# A helical minibinder for a Patescibacteria peptidase domain

A site made of strands and loops asks a binder to solve several chemical problems at once. This one, on a peptidase S24/S26A/S26B/S26C domain-containing protein from the Patescibacteria group, mixed a tryptophan and a leucine with charges of both signs and accessible backbone. Two helices of a 63-residue minibinder had to cover the nonpolar surfaces while finding partners for the polar ones.

Target sequence: MEQYTTKLRTFFQKHKRMPGYSEMCTLFGFASKNAVAKVVGKLIDAGVVEKDSRGKLVPVALTETVPLLGHIEAGFPSAAEEVALDRISVDELLLGKREKMYLLRVKGLSMVDAGIYEGDLLLVERTCQAKVGDIVVANLDGDWTVKYLREKKGKKYLEAANEDYPDLWPQLSLEIGGVVRSVIRTYGNR

Starting binder: SEELIRELRELNEEMRQYSRETIAKLETASEEEQEELKAEYQKMLKIMMREHDALMDLIAANQ

Predicted starting complex, target first:
């Protein structure tokens, strides 16, 4: 089953579309569409693909997955594979079912105490529905910035996660453009 | 598209410039004039934010 999922994933990544049944015959190495249909049925049962209202095959879980191996603590690096609980798609983890997501590159140091460093990517949900305590992308007096959303005496303001930066109180306006959901930082040049 | 992203950047620059101009006017304005300037700014910013949201929707639709 995984070999067919891998072949289908590779096709989807290369062509940005699902293969037809004739293409799947070639891709899976089958002479008949009946054999393809059996594999497709199993892929549907496994949640890898599904059929739309017209009977067309659409992807569900064709993104790469990685094993989730459990927990590791400092000083015990050799136990990581004791429990292979599940496999996880990074796309599903980070995006979920949210529709309006975008990426921003971090510039500056005002959020370092929130673990957000210059050069990080922020995955942001585009929404005006933010709560006090959220890390927001906001327009403050015409300037876009990333800060904590705070409130004092009924007035909203922005707070840096860095004691060297002042609280920012609107002189003119404060408008929420999004809520930060994830921080993505990669290491190494390889 | 590249044109839509350029329009978004231009709109963001307009928002920044309008805010700076308004703040500069506030420095020499009376209390009554300040209230009028802030009200006018907030009205215009809401219009610009709607345009910003529309551009974001168009950019998302063209991916």
């Amino acid at each position: 089953m995984e070999q067919y999922t891998t072949k289908l994933r590779t096709f989807f990544q290369k062509h940005k579309r699902m293969p037809g049944y004739s293409e799947m015959c070639t891709l899976f190495g089958f002479a008949s569409k009946n054999a393809v249909a059996k594999v497709v049925g199993k892929l549907i049962d496994a949640g890898v693909v599904e059929k739309d209202s017209r009977g067309k095959l659409v992807p569900v879980a064709l993104t790469e997955t990685v094993p989730l191996l459990g927990h590791i603590e400092a000083g015990f690096p050799s136990a990581a594979e004791e429990v292979a609980l599940d496999r996880i798609s990074v796309d599903e983890l980070l995006l979920g079912k949210r529709e309006k997501m975008y990426l921003l590159r971090v510039k500056g140091l005002s959020m370092v105490d929130a673990g957000i460093y210059e050069g990080d990517l922020l995955l942001v949900e585009r929404t005006c529905q933010a709560k006090v305590g959220d890390i927001v992308v906001a327009n403050l007096d015409g300037d876009w910035t990333v800060k904590y959303l705070r409130e004092k005496k009924g007035k909203k303001y922005l707070e840096a996660a860095n004691e060297d930066y002042p609280d920012l109180w609107p002189q003119l306006s404060l408008e929420i453009g999004g809520v930060v959901r994830s921080v993505i930082r990669t290491y190494g040049n390889r | 598209s590249e044109e839509l992203i350029r329009e978004l950047r231009e709109l963001n620059e307009e928002m920044r410039q309008y805010s700076r101009e308004t703040i500069a006017k506030l420095e020499t304005a009376s209390e009554e004039e300040q209230e009028e300037l802030k009200a006018e700014y907030q009205k215009m910013l809401k219009i610009m934010m709607r345009e910003h949201d529309a551009l974001m929707d168009l950019i998302a639709a063209n991916q």

All structures here were computed, and every effect on binding was judged from a predicted interface rather than measured. Each variant was built on, and compared with, the best binder so far, called the working design. Mutations always refer to the binder.

## R20M and Q42F

The verdict on R20M with Q42F was a severely impaired binder by prediction. Arg20 in helix 1 had only grazed the target's Asp143, whereas Gln42 in helix 2 had hydrogen-bonded to the backbone of target Leu172. Phenylalanine cannot make that bond, a plausible cause, although the variant had no reliable pose and the two mutations could not be separated.

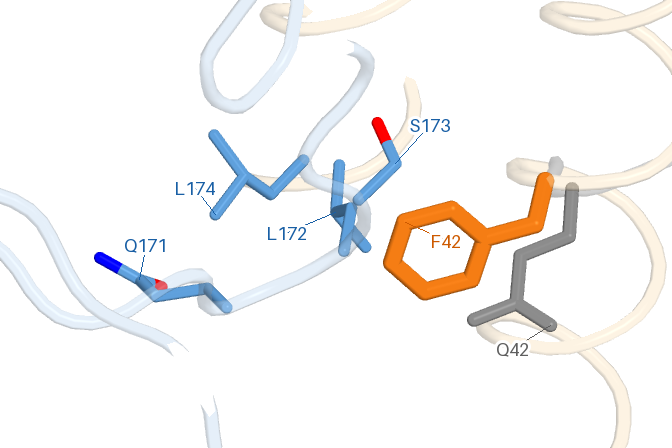
Q42F laid onto the earlier pose near target Gln171, Leu172, Ser173 and Leu174, with the old side chain gray, the new one orange and target residues blue. These views use one predicted model apiece and draw its polar contacts as dashes; a bond that most other predictions lack is treated as absent in the text.

## Q42M

Consider Q42M alone, which greatly worsened predicted binding and left the binder's placement uncertain. Methionine has roughly the reach of glutamine but lacks its amide, suggesting that the hydrogen bond to the target's Leu172 backbone mattered more than filling the space.

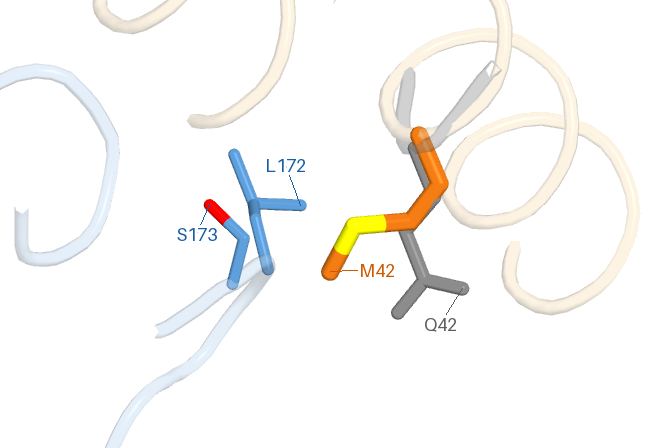
Q42M superimposed on the earlier pose beside target Leu172 and Ser173.

## M15I and R16F

In the modelled complex, M15I with R16F sharply reduced affinity. In helix 1, Met15 had brushed the target's Asn139, Gly142 and Trp144, and Arg16 had rested against its Asp143. No dependable pose emerged, but a phenyl ring would be a poor partner for a carboxylate, and branched isoleucine might also have fitted badly.

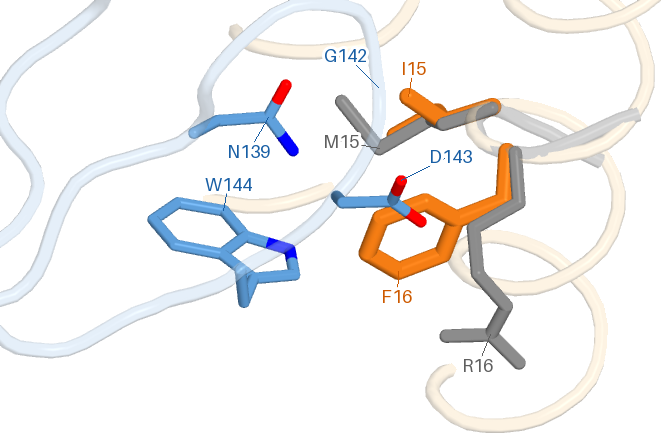
M15I and R16F on the earlier pose, with target Asn139, Gly142, Asp143 and Trp144.

## D57E

It seemed that D57E left predicted affinity far lower. Asp57, late in helix 2, had formed salt bridges with the target's Lys100 and Arg126. Glutamate keeps the charge but adds a methylene, so the position of the carboxylate was probably important, though the model gave no trustworthy arrangement to confirm this.

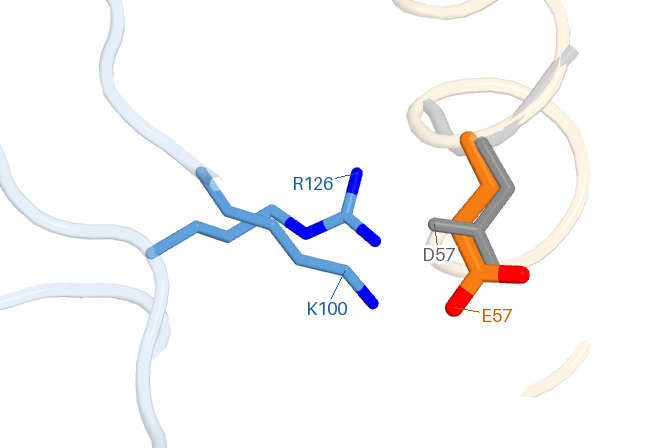
D57E overlaid on the earlier pose near target Lys100 and Arg126.

## R16L and L26A

Predicted binding after R16L and L26A was much weaker, with no well-defined complex. Leucine removed the charge and hydrogen-bonding groups facing target Asp143, while alanine shortened a helix 1 residue that had scarcely reached target Leu172. The former seemed the likelier cause, but it was not tested alone.

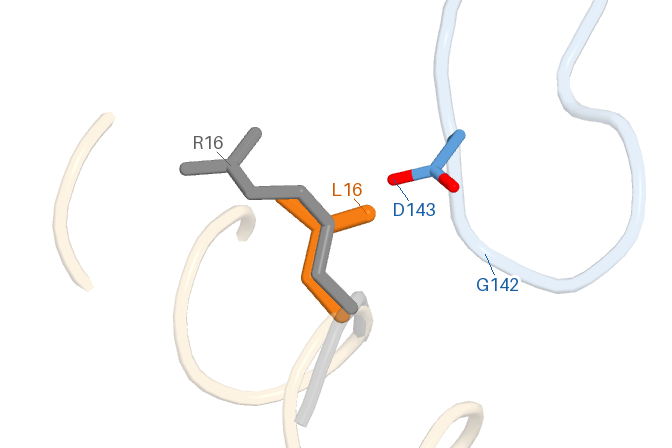
R16L placed on the earlier pose beside target Gly142 and Asp143.

## Y41R

For Y41R, the computed verdict was a badly impaired binder, which could not be placed with confidence. Tyr41 in helix 2 had lain against the target's Leu172. A flexible, charged arginine presumably covered that nonpolar side chain less well than an aromatic ring did.

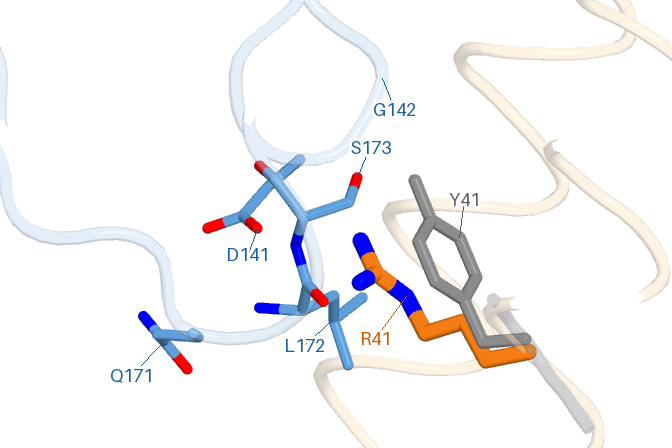
Y41R on the earlier pose, with target Asp141, Gly142 and Gln171 through Ser173.

## Y41L and H52Y

Consider Y41L with H52Y, which worsened predicted binding greatly and gave no secure pose. Both mutations altered helix 2 rings that had met nonpolar partners: Tyr41 on target Leu172 and His52 on target Trp144. Leucine may have covered too little surface, or tyrosine may have been too large.

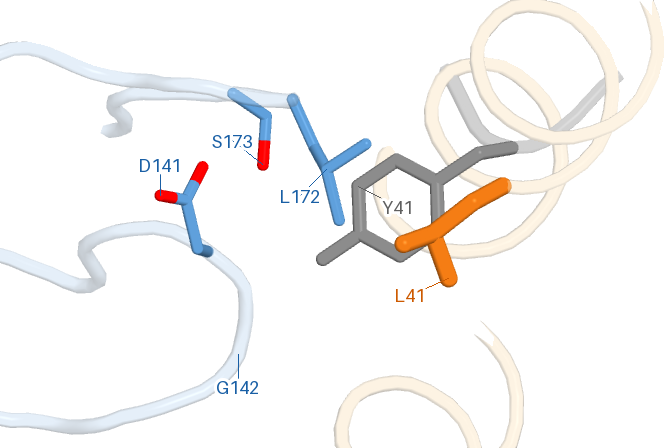
Y41L near target Asp141, Gly142, Leu172 and Ser173.

## S19Q and M49F

S19Q with M49F was computed to be strongly affinity-reducing. Ser19 in helix 1 had hydrogen-bonded to the target backbone at Asp141 and Gly142, and Met49 in helix 2 had nestled against the target's Trp144 and Glu175. Both replacements were bulkier, so crowding was a reasonable inference, although the binding geometry remained unresolved.

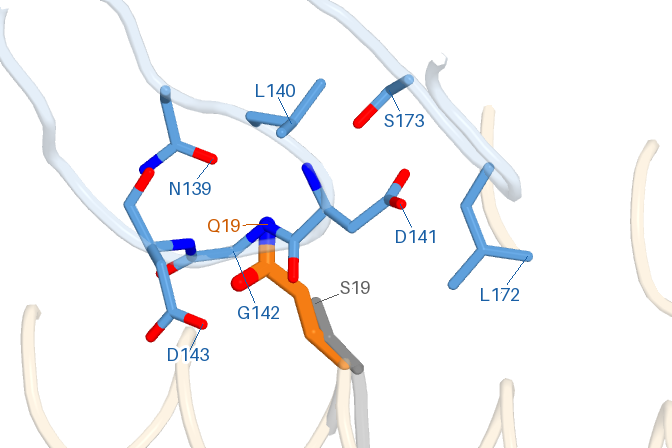
S19Q superimposed on the earlier pose by target Asn139 through Asp143, Leu172 and Ser173.

## M49V

M49V appeared to leave predicted affinity about where it was. Valine retained the contacts with target Trp144 and Glu175, while the binder's Met15 and Lys46 settled against those two residues, respectively. A smaller nonpolar side chain apparently sufficed, perhaps with help from these neighbors. The starting binder remained the working design.

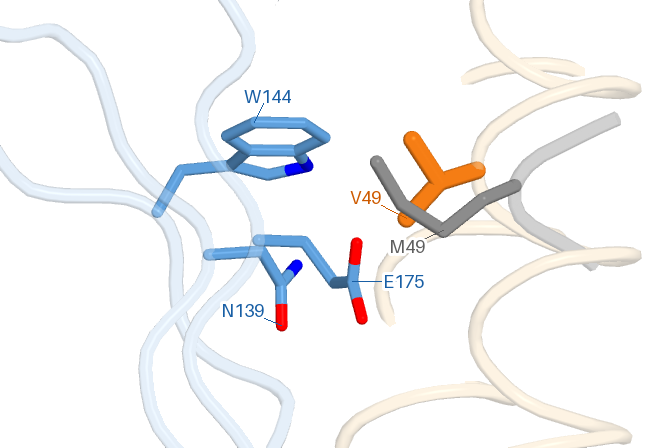
M49V with target Asn139, Trp144 and Glu175.

## R16N and M56E

Modelled binding after R16N and M56E was far weaker. Asn16 hydrogen-bonded to target Asp143. In helix 2, Glu56 formed a salt bridge with target Arg126 but gave up methionine's contact with target Tyr102. The pose also shifted, and the binder's Met49 lost its packing on target Glu175. The new polar bonds apparently did not repay the disturbed fit.

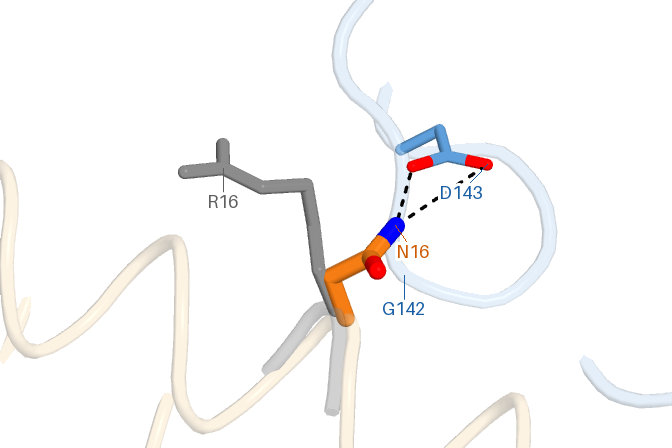
R16N beside target Gly142 and Asp143.

## N12F and Y41L

The prediction for N12F with Y41L was a severely impaired binder of uncertain orientation. Asn12 in helix 1 had both touched and hydrogen-bonded to the target's Trp144, and phenylalanine could not preserve the bond. Y41L again removed the ring over target Leu172, so either mutation could have been responsible.

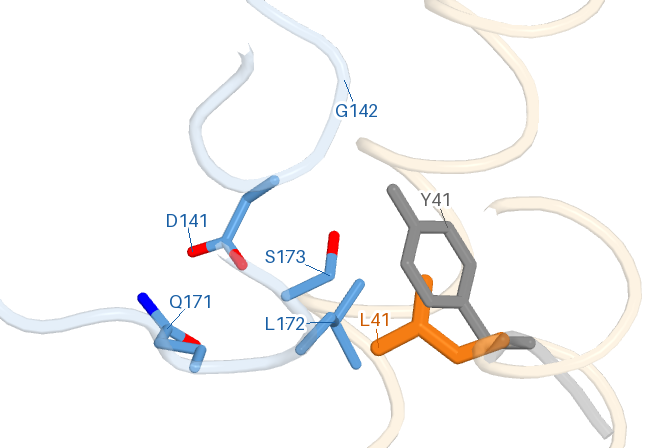
Y41L laid onto the earlier pose near target Asp141, Gly142 and Gln171 through Ser173.

## E7Q and L26V

Consider E7Q with L26V, which improved predicted binding. Position 7 in helix 1 had no persistent target contact before or after, and Val26 lost leucine's marginal touch on target Leu172. These contacts did not explain the gain; altered charge or helix packing may have acted indirectly. Both mutations entered the working design.

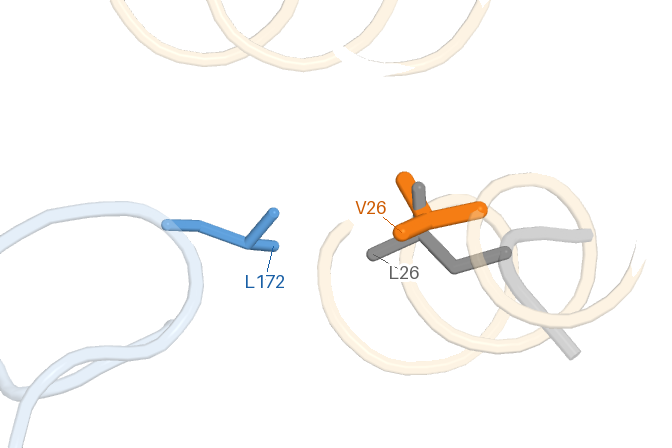
L26V near target Leu172.

## K38H and M49F

In complex with the target, K38H with M49F was predicted to reduce affinity heavily, and no credible pose was found. Lys38 in helix 2 had only skimmed the target's Gln171 and Leu172. The second appearance of M49F in a large loss suggested that a rigid ring fitted poorly by target Trp144 and Glu175, though it was never isolated.

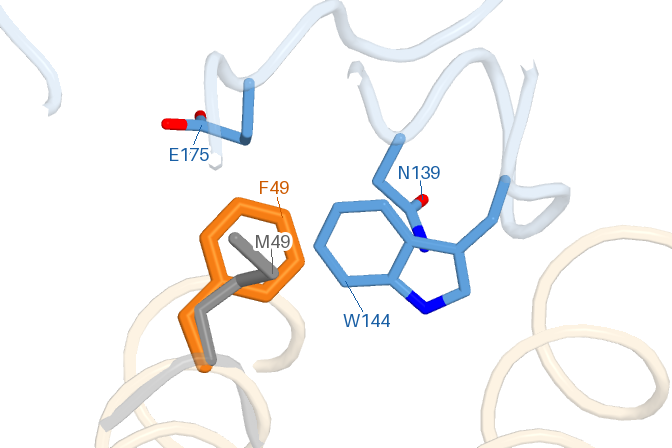
M49F overlaid on the earlier pose with target Asn139, Trp144 and Glu175.

## M49N

It seemed that M49N left computed affinity much lower. Asparagine lost contact with target Trp144 and hardly reached Glu175. The binder's Tyr41 traded its bond to the target's Gly142 backbone, and its packing on Ser173, for a hydrogen bond to Ser173. Binder Arg20 gained a salt bridge to target Asp143, and binder Leu45 met target Glu175, without rescuing the variant. Since valine had been tolerated, polarity was a likelier problem than small size.

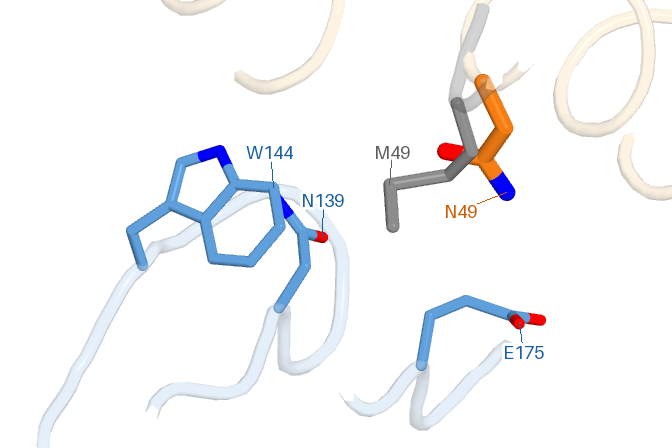
M49N with target Asn139, Trp144 and Glu175.

## R16Y and D53N

Predicted binding after R16Y and D53N was about the same. In the working design, Arg16 formed a salt bridge with target Asp143, and Asp53 in helix 2 formed one with target Arg126. Asn53 retained only a faint contact, while Tyr16 lay against the target's Gly142 and Asp143 and made a backbone-to-backbone hydrogen bond with Gly142. These gains may have offset the lost ion pairs. Neither mutation was kept.

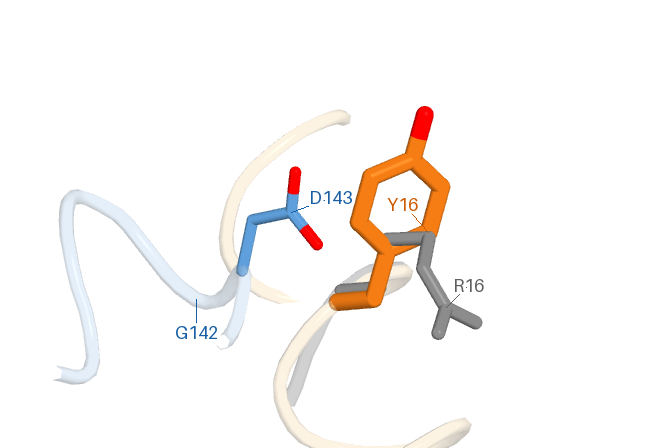
R16Y beside target Gly142 and Asp143.

## S19G and M56I

The computed verdict on S19G with M56I was an improved binder. Gly19 gave up serine's hydrogen bond to the target's Asp141 backbone. Ile56 stayed on target Arg126 but left Tyr102, and the binder's Asp57 lost its bridge to target Lys100. In exchange, binder Arg16 made a backbone-to-backbone hydrogen bond with target Gly142, and binder Tyr41 packed against target Asp141. Glycine may have let the helix approach the loop more closely, but credit could not be divided. Both mutations were carried forward.

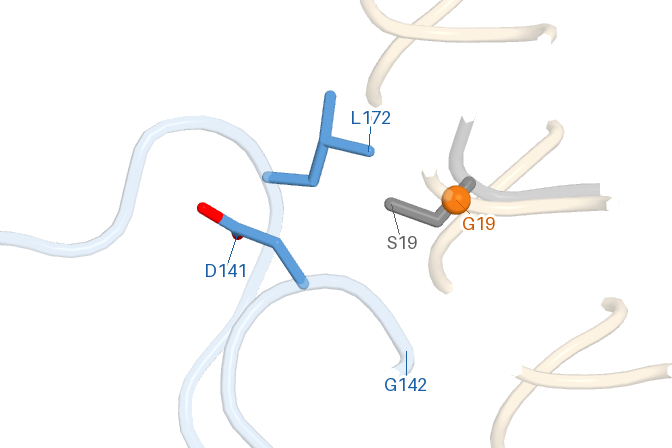
S19G near target Asp141, Gly142 and Leu172.

## I23L

Consider I23L, which strengthened predicted binding. Both side chains at this helix 1 position touched the target's Gln171 and Leu172, so no new partner explained the gain. Leucine branches farther from the backbone and favors helices more than isoleucine does, which may have refined the fit. It joined the working design.

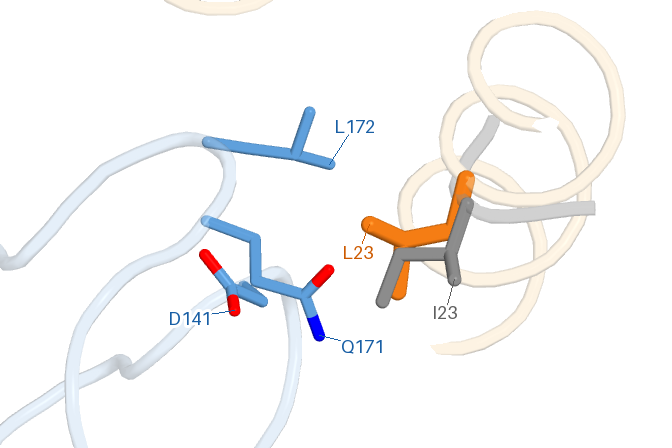
I23L with target Asp141, Gln171 and Leu172.

## A54E and I56M

A54E with I56M was a strongly affinity-reducing change in the model. Position 54 in helix 2 had no lasting target contact in either form. Met56 touched target Tyr102 instead of Arg126, and the binder's Lys46 lost its salt bridge to target Glu175. Methionine had served in earlier working designs, so the added charge or the altered surroundings may have contributed. Neither mutation was retained.

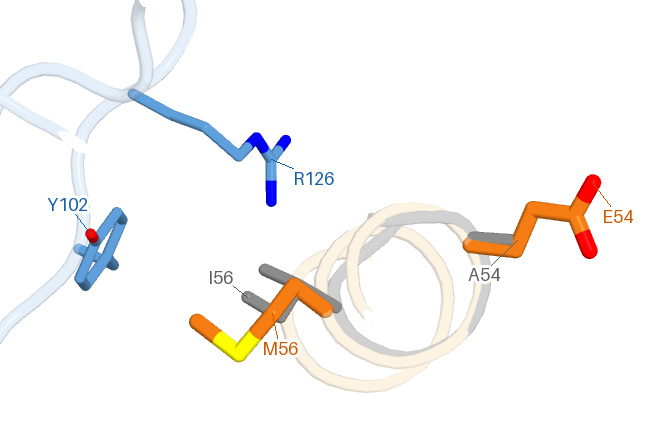
I56M and A54E with target Tyr102 and Arg126.

## The resulting design

The best design overall carried E7Q, S19G, I23L, L26V and M56I. Its modelled interface was confident, and its predicted binding was far better than that of the starting binder.

Final binder: SEELIRQLRELNEEMRQYGRETLAKVETASEEEQEELKAEYQKMLKIMMREHDALIDLIAANQ

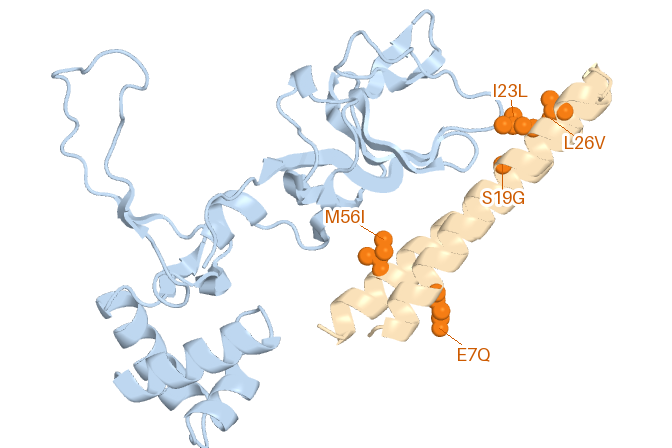
The whole final complex, with the target pale blue, the binder pale orange and side chains that differ from the start as orange spheres.

## What the predictions favored at this site

The predictions favored close cover of two nonpolar target residues, supported by well-placed hydrogen bonds. Target Leu172 was met by the binder's Thr22, Leu23 and aromatic Tyr41, with the Gln42 amide bonding to its backbone. Target Trp144 was met by the binder's Asn12, Met15, His52 and Met49, where a modest nonpolar side chain such as methionine or valine was suitable.

Facing the target's Asp141–Asp143 loop, the favored binder had glycine at position 19 and arginine at 16, although tyrosine at 16 was tolerated alongside D53N. Binder Lys46 paired with target Glu175, while binder Asp53, Asp57 and nonpolar Ile56 surrounded target Arg126.

Single mutations argued most clearly against removing the amide at binder position 42, putting arginine at 41, putting asparagine at 49 or lengthening Asp57. Paired mutations cautioned, less decisively, against purely nonpolar residues at 12 and 16, added bulk at 19, 49 and 52, leucine at 41 and glutamate at 54 or 56. Overall, the predictions favored small adjustments of shape that preserved the central contacts.